# Mutating a minibinder against a Planctomycetaceae DUF4469 domain-containing protein

Target sequence: MYSYDVKVLPENTSLWGGAGITKPISGNALLICRNDELGVPLNLFTQNRDDLEIPFGTLAPGETYIFRLNEITLVGAKTTDDVSDSVVRCTIVCPQSS

Starting binder: DNHYFPLSVEGLSEEKNFQKFAQMLRDHLPGPKAAERYIKSLRKIVKKKASKKQYIKSLRRFARKNRKDKNIVMIVEFILESMN

Predicted complex (target, then binder):
């Protein structure tokens, strides 16, 4: 289990599978994401290797969402306005450290 | 700090790992009182020497008791899946 912060922009920003996360997920994993309480509402997306943005919902400031990462390789977000950024605290949880 | 450890009863029985897990609950879950209550209950379950069956029973009871908090339930169900 490890944690990191992502500065989410008005453009699609990777929460998982972006730079610095290179280990493949074997089996089940959780991505636990919290939007900072001083942030702005976010649109959440799942992405597959075909670069499709599948809308998943919104994440309000101070709200947490948990992605189950069995088959989805990428998770993204973007702010709901065209000017604001939001910091998202992420934690990856895996059943084994390998 | 990016310390990679498994989210399992065995992994959480290590104090360093439990403290990181506890901090994750504080960072991600609603309200400090709810987080501290969960931390206290989960510490009692994972720190006690018990059989695999007893751990599963205790974790399932914890999840049922807190079933309205979908986030803590999903985390506990993930721990349970690591035991099967």

All structures and binding outcomes described here are computed predictions, and none has been measured.

## 1. F5N + F78L

Binder Phe5 rests on target Met1, sharing a backbone hydrogen bond with it. Phe78, in helix 5, covers target Asn28, Ala29, Leu30, Val93, Cys94 and Pro95. The mutant is inferior by the score to the starting design, which remains the baseline. No reliable pose emerges; leucine may be too small for that broad, largely nonpolar patch, though F5N could also contribute.

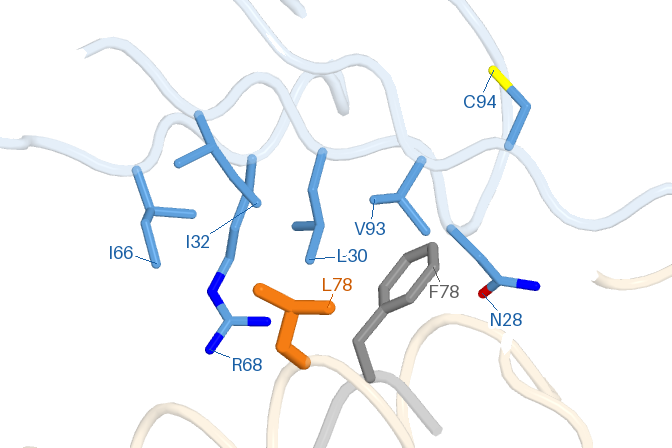
F78L near target Leu30, Val93 and Cys94, with the old side chain gray, the new one orange and target residues blue. The close-ups each come from a single predicted structure, whose polar contacts are dashed; the description keeps to bonds found in a majority of the models.

## 2. F5R + D27W

Phe5 again loses its ring, while Asp27, in helix 2, forms a salt bridge with target Arg89 and a backbone hydrogen bond to target Arg34. Predicted binding is essentially unchanged, and the baseline stands. Arg5 only grazes target Cys94, but Trp27 lies against target Ser3 and Arg89 and hydrogen-bonds to the latter through its backbone, perhaps offsetting the lost interactions.

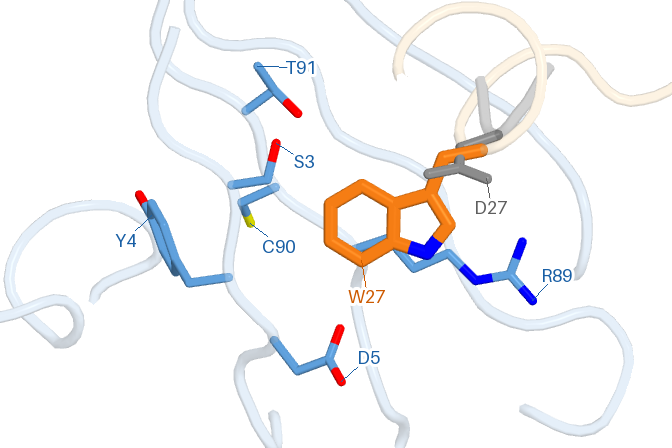
D27W beside target Ser3 and Arg89.

## 3. M74E + F78L

Both mutations fall in helix 5, where Met74 touches target Ile66 and Phe78 covers the Leu30/Val93 patch. The pair is predicted to impair binding and is dropped. The complex cannot be placed with confidence. A smaller side chain at 78 and a charge beside an isoleucine are both plausible liabilities.

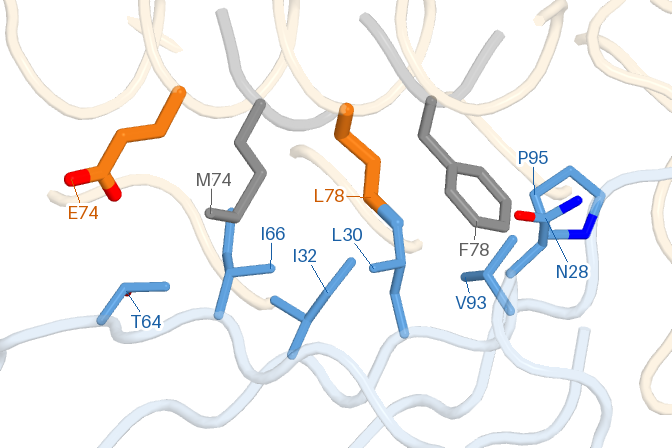
F78L and M74E with target Leu30, Ile66 and Val93.

## 4. Y4P + N71H

Binder Tyr4, in the N-terminal loop, leans on target Tyr2 and Cys94; Asn71, in helix 5, meets target Thr64 and Ile66. This mutant is superior by the score and becomes the baseline. His71 keeps both contacts and adds a hydrogen bond to the Thr64 backbone, while Pro4 just brushes target Met1 and Tyr2. The added bond may explain the gain, as may a loop stiffened by proline.

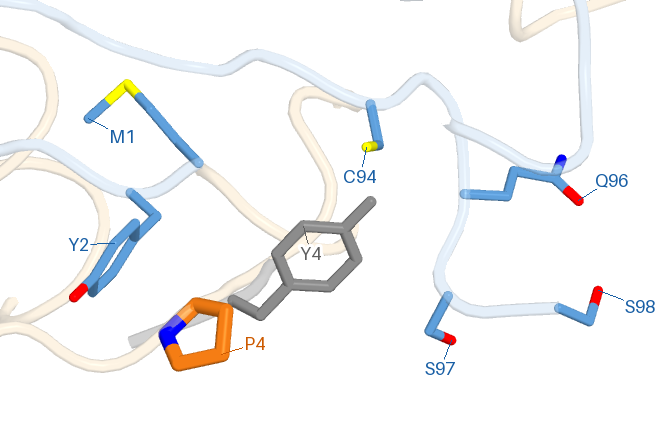
Y4P near target Met1, Tyr2 and Cys94.

## 5. L29F + E81M

Binder Leu29 hydrogen-bonds through its backbone to target Arg34, and Glu81 pairs with target Arg68. The mutations are predicted to diminish binding sharply, so neither is kept. There is no trustworthy pose to inspect, but methionine cannot form the salt bridge, and a ring at 29 might distort the loop after helix 2.

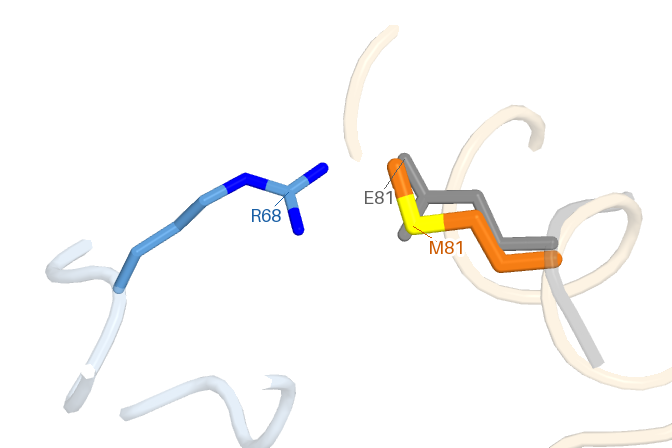
E81M near target Arg68, with the mutant laid onto the baseline pose.

## 6. M24S + F78A

Met24, in helix 2, sits against target Met1, Ile32 and Thr91, and Phe78 fills its usual patch. By the score the mutant is far inferior, and it is discarded. It finds no convincing pose, probably because shrinking both side chains strips away much of the hydrophobic interface.

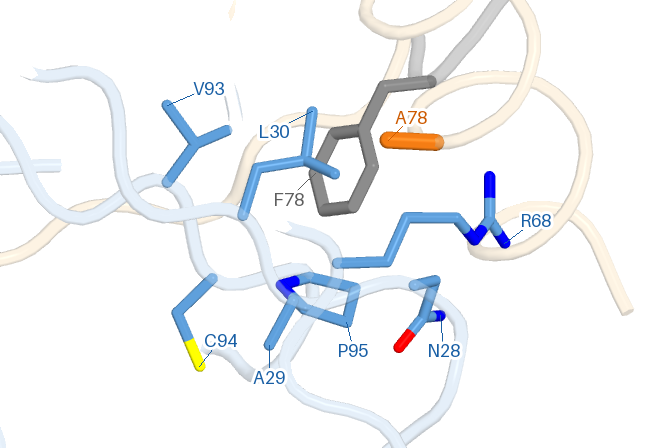
F78A facing target Ala29, Leu30, Val93 and Pro95.

## 7. G11V + P30Q

Gly11, in helix 1, has no steady target contact, and binder Pro30 only skims target Arg34. Together the mutations are predicted to boost binding, and both enter the baseline. Val11 reaches target Gln96, and Gln30 hydrogen-bonds to the backbone of target Gly62. The binder's N-terminus also rearranges: Phe5 and Phe21 leave target Met1, His3 and Phe5 settle on target Tyr2, and Asn2 meets target Tyr4. Any of these changes could contribute.

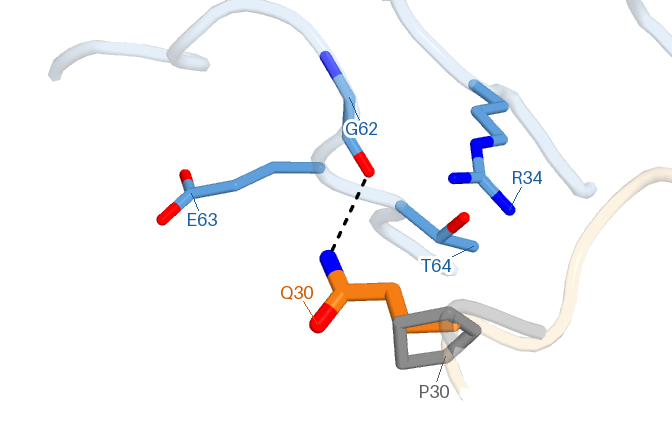
P30Q beside target Arg34, Gly62, Glu63 and Thr64.

## 8. D1N + M24L + L29I + E81R

Binder Asp1 and Leu29 make backbone hydrogen bonds to target Met1 and Arg34, respectively. Met24 touches target Ile32 and Thr91, and Glu81 pairs with target Arg68. The set is predicted to impair binding severely and is not retained. Asn1 and Ile29 lose steady contact, Leu24 keeps only Thr91, and binder Ile75 leaves target Ile66. Arg81 reaches target Asn28 and Pro95 but brings positive charge close to Arg68. Repulsion and lost packing probably add up.

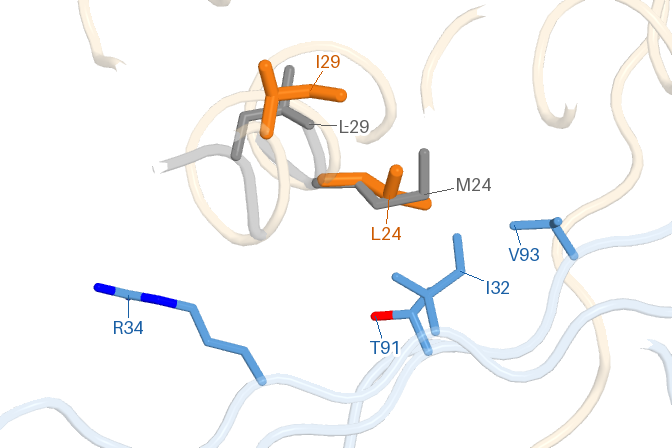
M24L and L29I with target Ile32, Arg34 and Thr91.

## 9. P6N + I75L

Binder Pro6 lies on target Tyr2 and Gln96, while Ile75, in helix 5, contacts target Ile32 and Ile66. The score rates this mutant far inferior, leaving the baseline in place. Asn6 holds only Gln96, Leu75 makes merely glancing contacts, and Phe5 shifts from target Tyr2 back to Met1. Leucine's different branching may fit the two isoleucines poorly, and losing proline may loosen the loop.

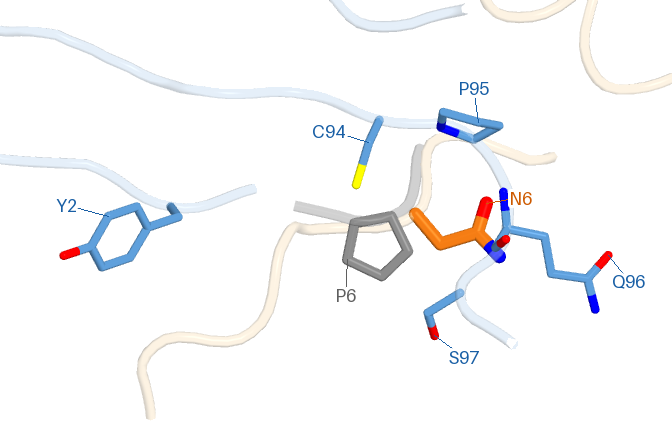
P6N near target Tyr2 and Gln96.

## 10. P4R + M74E

In the current baseline, Pro4 rests on target Ile92 and Cys94, and Met74 on target Ile66 and Arg68. Replacing them is predicted to diminish binding greatly, so both stay. Arg4 hydrogen-bonds to the backbone of target Ser97, and Glu74 keeps Ile66 while forming a salt bridge with Arg68. However, Phe5 loses target Tyr2 and a backbone hydrogen bond with Ile92. The new polar contacts apparently do not make up for the displaced loop.

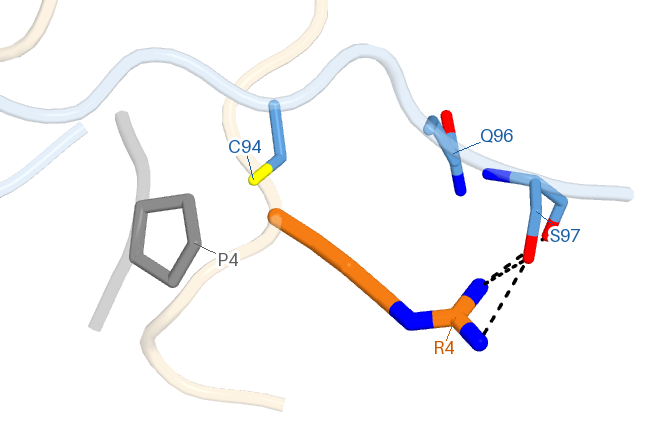
P4R with target Cys94, Gln96 and Ser97, the old binder laid onto the new pose.

## 11. P4M + D27Q

Pro4 touches target Ile92 and Cys94, and Asp27 engages target Arg34 and Arg89. The mutant is markedly inferior by the score and is set aside. Met4 keeps proline's contacts and adds target Met1 and Tyr2, yet Phe5 again trades its Ile92 hydrogen bond for Met1. Gln27 scarcely reaches either arginine. Unlike tryptophan in mutant 2, it seems to offer nothing in exchange for the salt bridge.

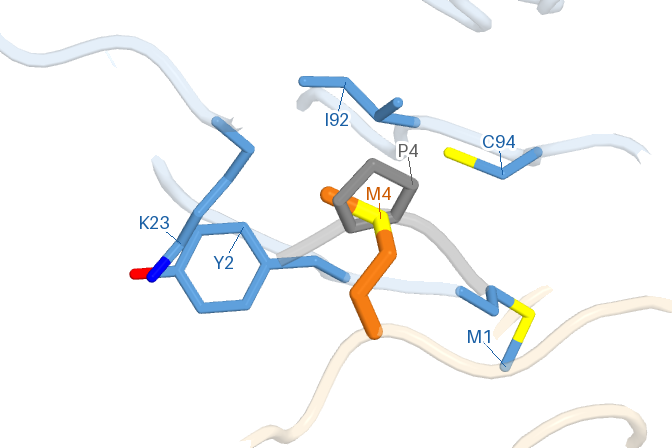
P4M among target Met1, Tyr2, Ile92 and Cys94.

## 12. S8V + H28Y + F78Y + E81R

Binder Ser8 hydrogen-bonds to target Gln96. His28 nestles against target Ile32, Cys33, Arg89 and Cys90, with hydrogen bonds to Thr91 and, through its backbone, Thr64. Phe78 covers its patch, and Glu81 pairs with target Arg68. These mutations are predicted to impair binding heavily, and none is adopted. No dependable pose results. The tyrosines may crowd well-filled sites, and the charge reversal recurs, but the effects cannot be separated.

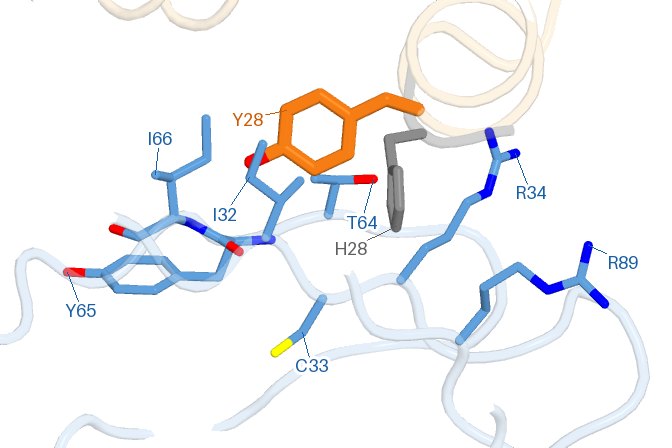
H28Y near target Ile32, Cys33, Thr64 and Arg89, with the mutant laid onto the baseline pose.

## 13. D27E + G31N + R61K + A63I

Of these binder residues only Asp27 has steady target contacts, with Arg34 and Arg89; Gly31 is in a loop, and Arg61 and Ala63 are in helix 4. The combination is predicted to improve binding and becomes the baseline. Glu27 preserves aspartate's interactions, and the other three remain off the interface. Gln30 moves from target Gly62 to lie against Glu63 and hydrogen-bond to the Thr64 backbone. A better-seated loop may be the reason, though no single mutation can be credited.

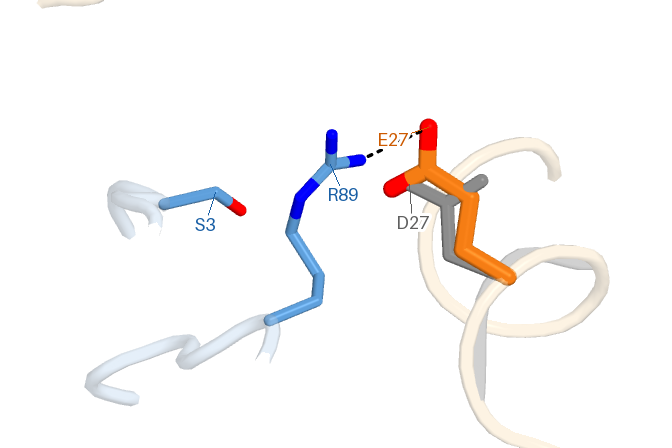
D27E beside target Ser3 and Arg89.

## 14. K47F + Y55K

Neither Lys47, in binder helix 3, nor Tyr55, in helix 4, steadily touches the target. The mutant is inferior by the score and is not kept. The new residues also stay clear, but Gln30 loses its Glu63 contact and Thr64 hydrogen bond. Direct contacts do not explain this; a disturbance of the binder's fold might.

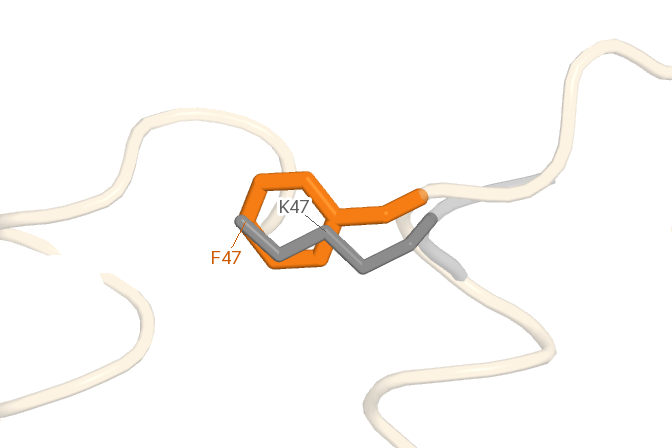
K47F, with no target residue close enough to be drawn.

## 15. P4Y + Q30P + M74V + F78Q

Pro4 touches target Cys94, Gln30 holds target Glu63 and Thr64, Met74 meets target Ile66, and Phe78 covers the Leu30/Val93 patch. The changes are predicted to diminish binding steeply, and the baseline holds. The pose is too uncertain to read. Two mutations restore starting residues, while the others likely weaken the hydrophobic face of helix 5.

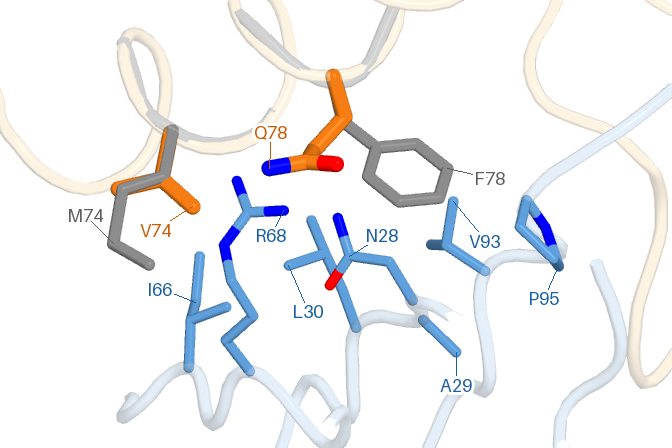
F78Q and M74V near target Leu30, Ile66 and Val93, with the mutant laid onto the baseline pose.

## 16. F5I + M74Y

Phe5 now only brushes target Cys94, and Met74 rests on target Ile66. By the score this pair is much inferior, so it is dropped. Ile5 makes a backbone hydrogen bond with target Met1, and Tyr74 reaches target Leu30 as well as Ile66, but Gln30 slips from Thr64 back to Gly62. The bulkier ring at 74 or the altered N-terminus may shift the binder's seating.

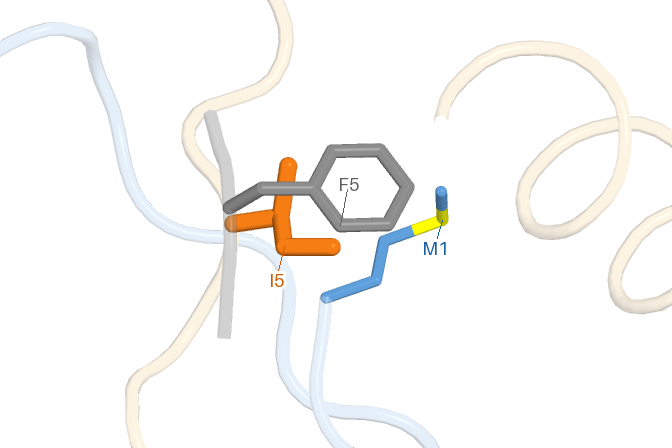
F5I next to target Met1.

## 17. F5M + H71L

Phe5 has its light contact with target Cys94, while His71 touches target Thr64 and Ile66 and hydrogen-bonds to the Thr64 backbone. The mutant is predicted to impair binding substantially and is passed over. Met5 engages target Met1. Leu71 keeps the packing but cannot make the hydrogen bond, and Gln30 retreats to Gly62. Losing both bonds to the Thr64 backbone is a plausible cause.

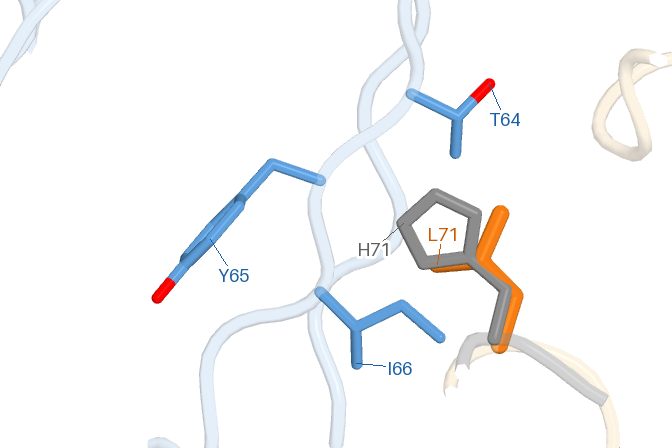
H71L against target Thr64, Tyr65 and Ile66.

## 18. E27L + S82L

Glu27 forms the salt bridge with target Arg89, and Ser82, in helix 5, grazes target Pro95. The mutant is far inferior by the score, and the baseline is unchanged. Leu82 settles on Pro95, and Leu27 retains its Arg89 packing and Arg34 backbone bond. The salt bridge is gone, however, as are His28's contact with Arg89 and Gln30's bond to Thr64. These losses probably outweigh the added nonpolar contact.

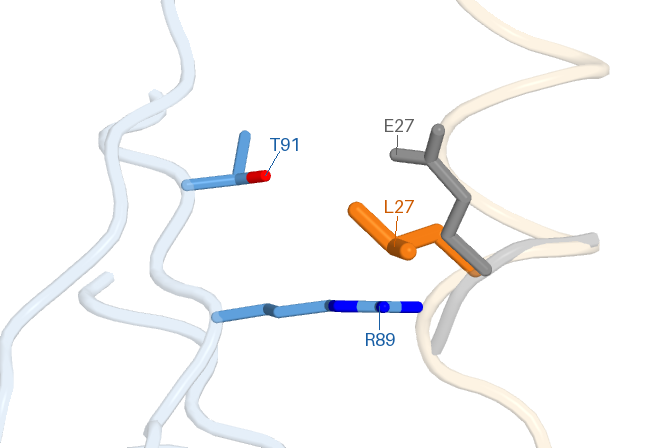
E27L near target Arg89 and Thr91.

## The final design and what the target favors

Mutant 13 is the best overall, far superior to the start by the score and with a confidently predicted interface. It carries Y4P + G11V + D27E + P30Q + G31N + R61K + A63I + N71H.

Final binder: DNHPFPLSVEVLSEEKNFQKFAQMLREHLQNPKAAERYIKSLRKIVKKKASKKQYIKSLRKFIRKNRKDKHIVMIVEFILESMN

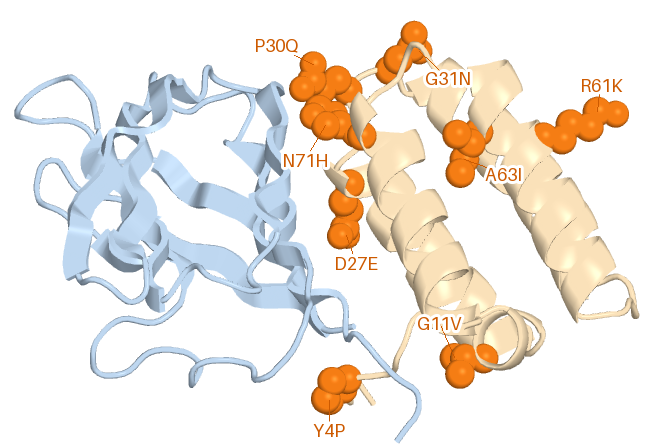
The whole final complex, with the target pale blue, the binder pale orange and side chains that differ from the start as orange spheres.

The predictions favor a hydrophobic center: binder Phe78 over target Leu30, Val93 and their neighbors, Ile75 and Met74 on target Ile66, Met24 on target Ile32 and Thr91, and Leu7 on Val93. Every mutant replacing Phe78 lacks a reliable pose, although each carries other mutations too.

Around that center they favor polar side chains with specific partners. Binder His28 hydrogen-bonds to target Thr91, Gln30 and His71 to the Thr64 backbone, and the Leu29 backbone to Arg34. Acidic residues at 27 and 81 suit target Arg89 and Arg68, though tryptophan at 27 is tolerated alongside F5R. Prolines at 4 and 6 appear to hold the N-terminal loop against target Cys94 and Gln96.

The predictions argue against shrinking the hydrophobic anchors or making them polar, placing positive charge near Arg68, and giving up the Thr64 hydrogen bonds. Extra contacts do not seem to help when they unseat the loops, and even distant mutations may disturb that fit.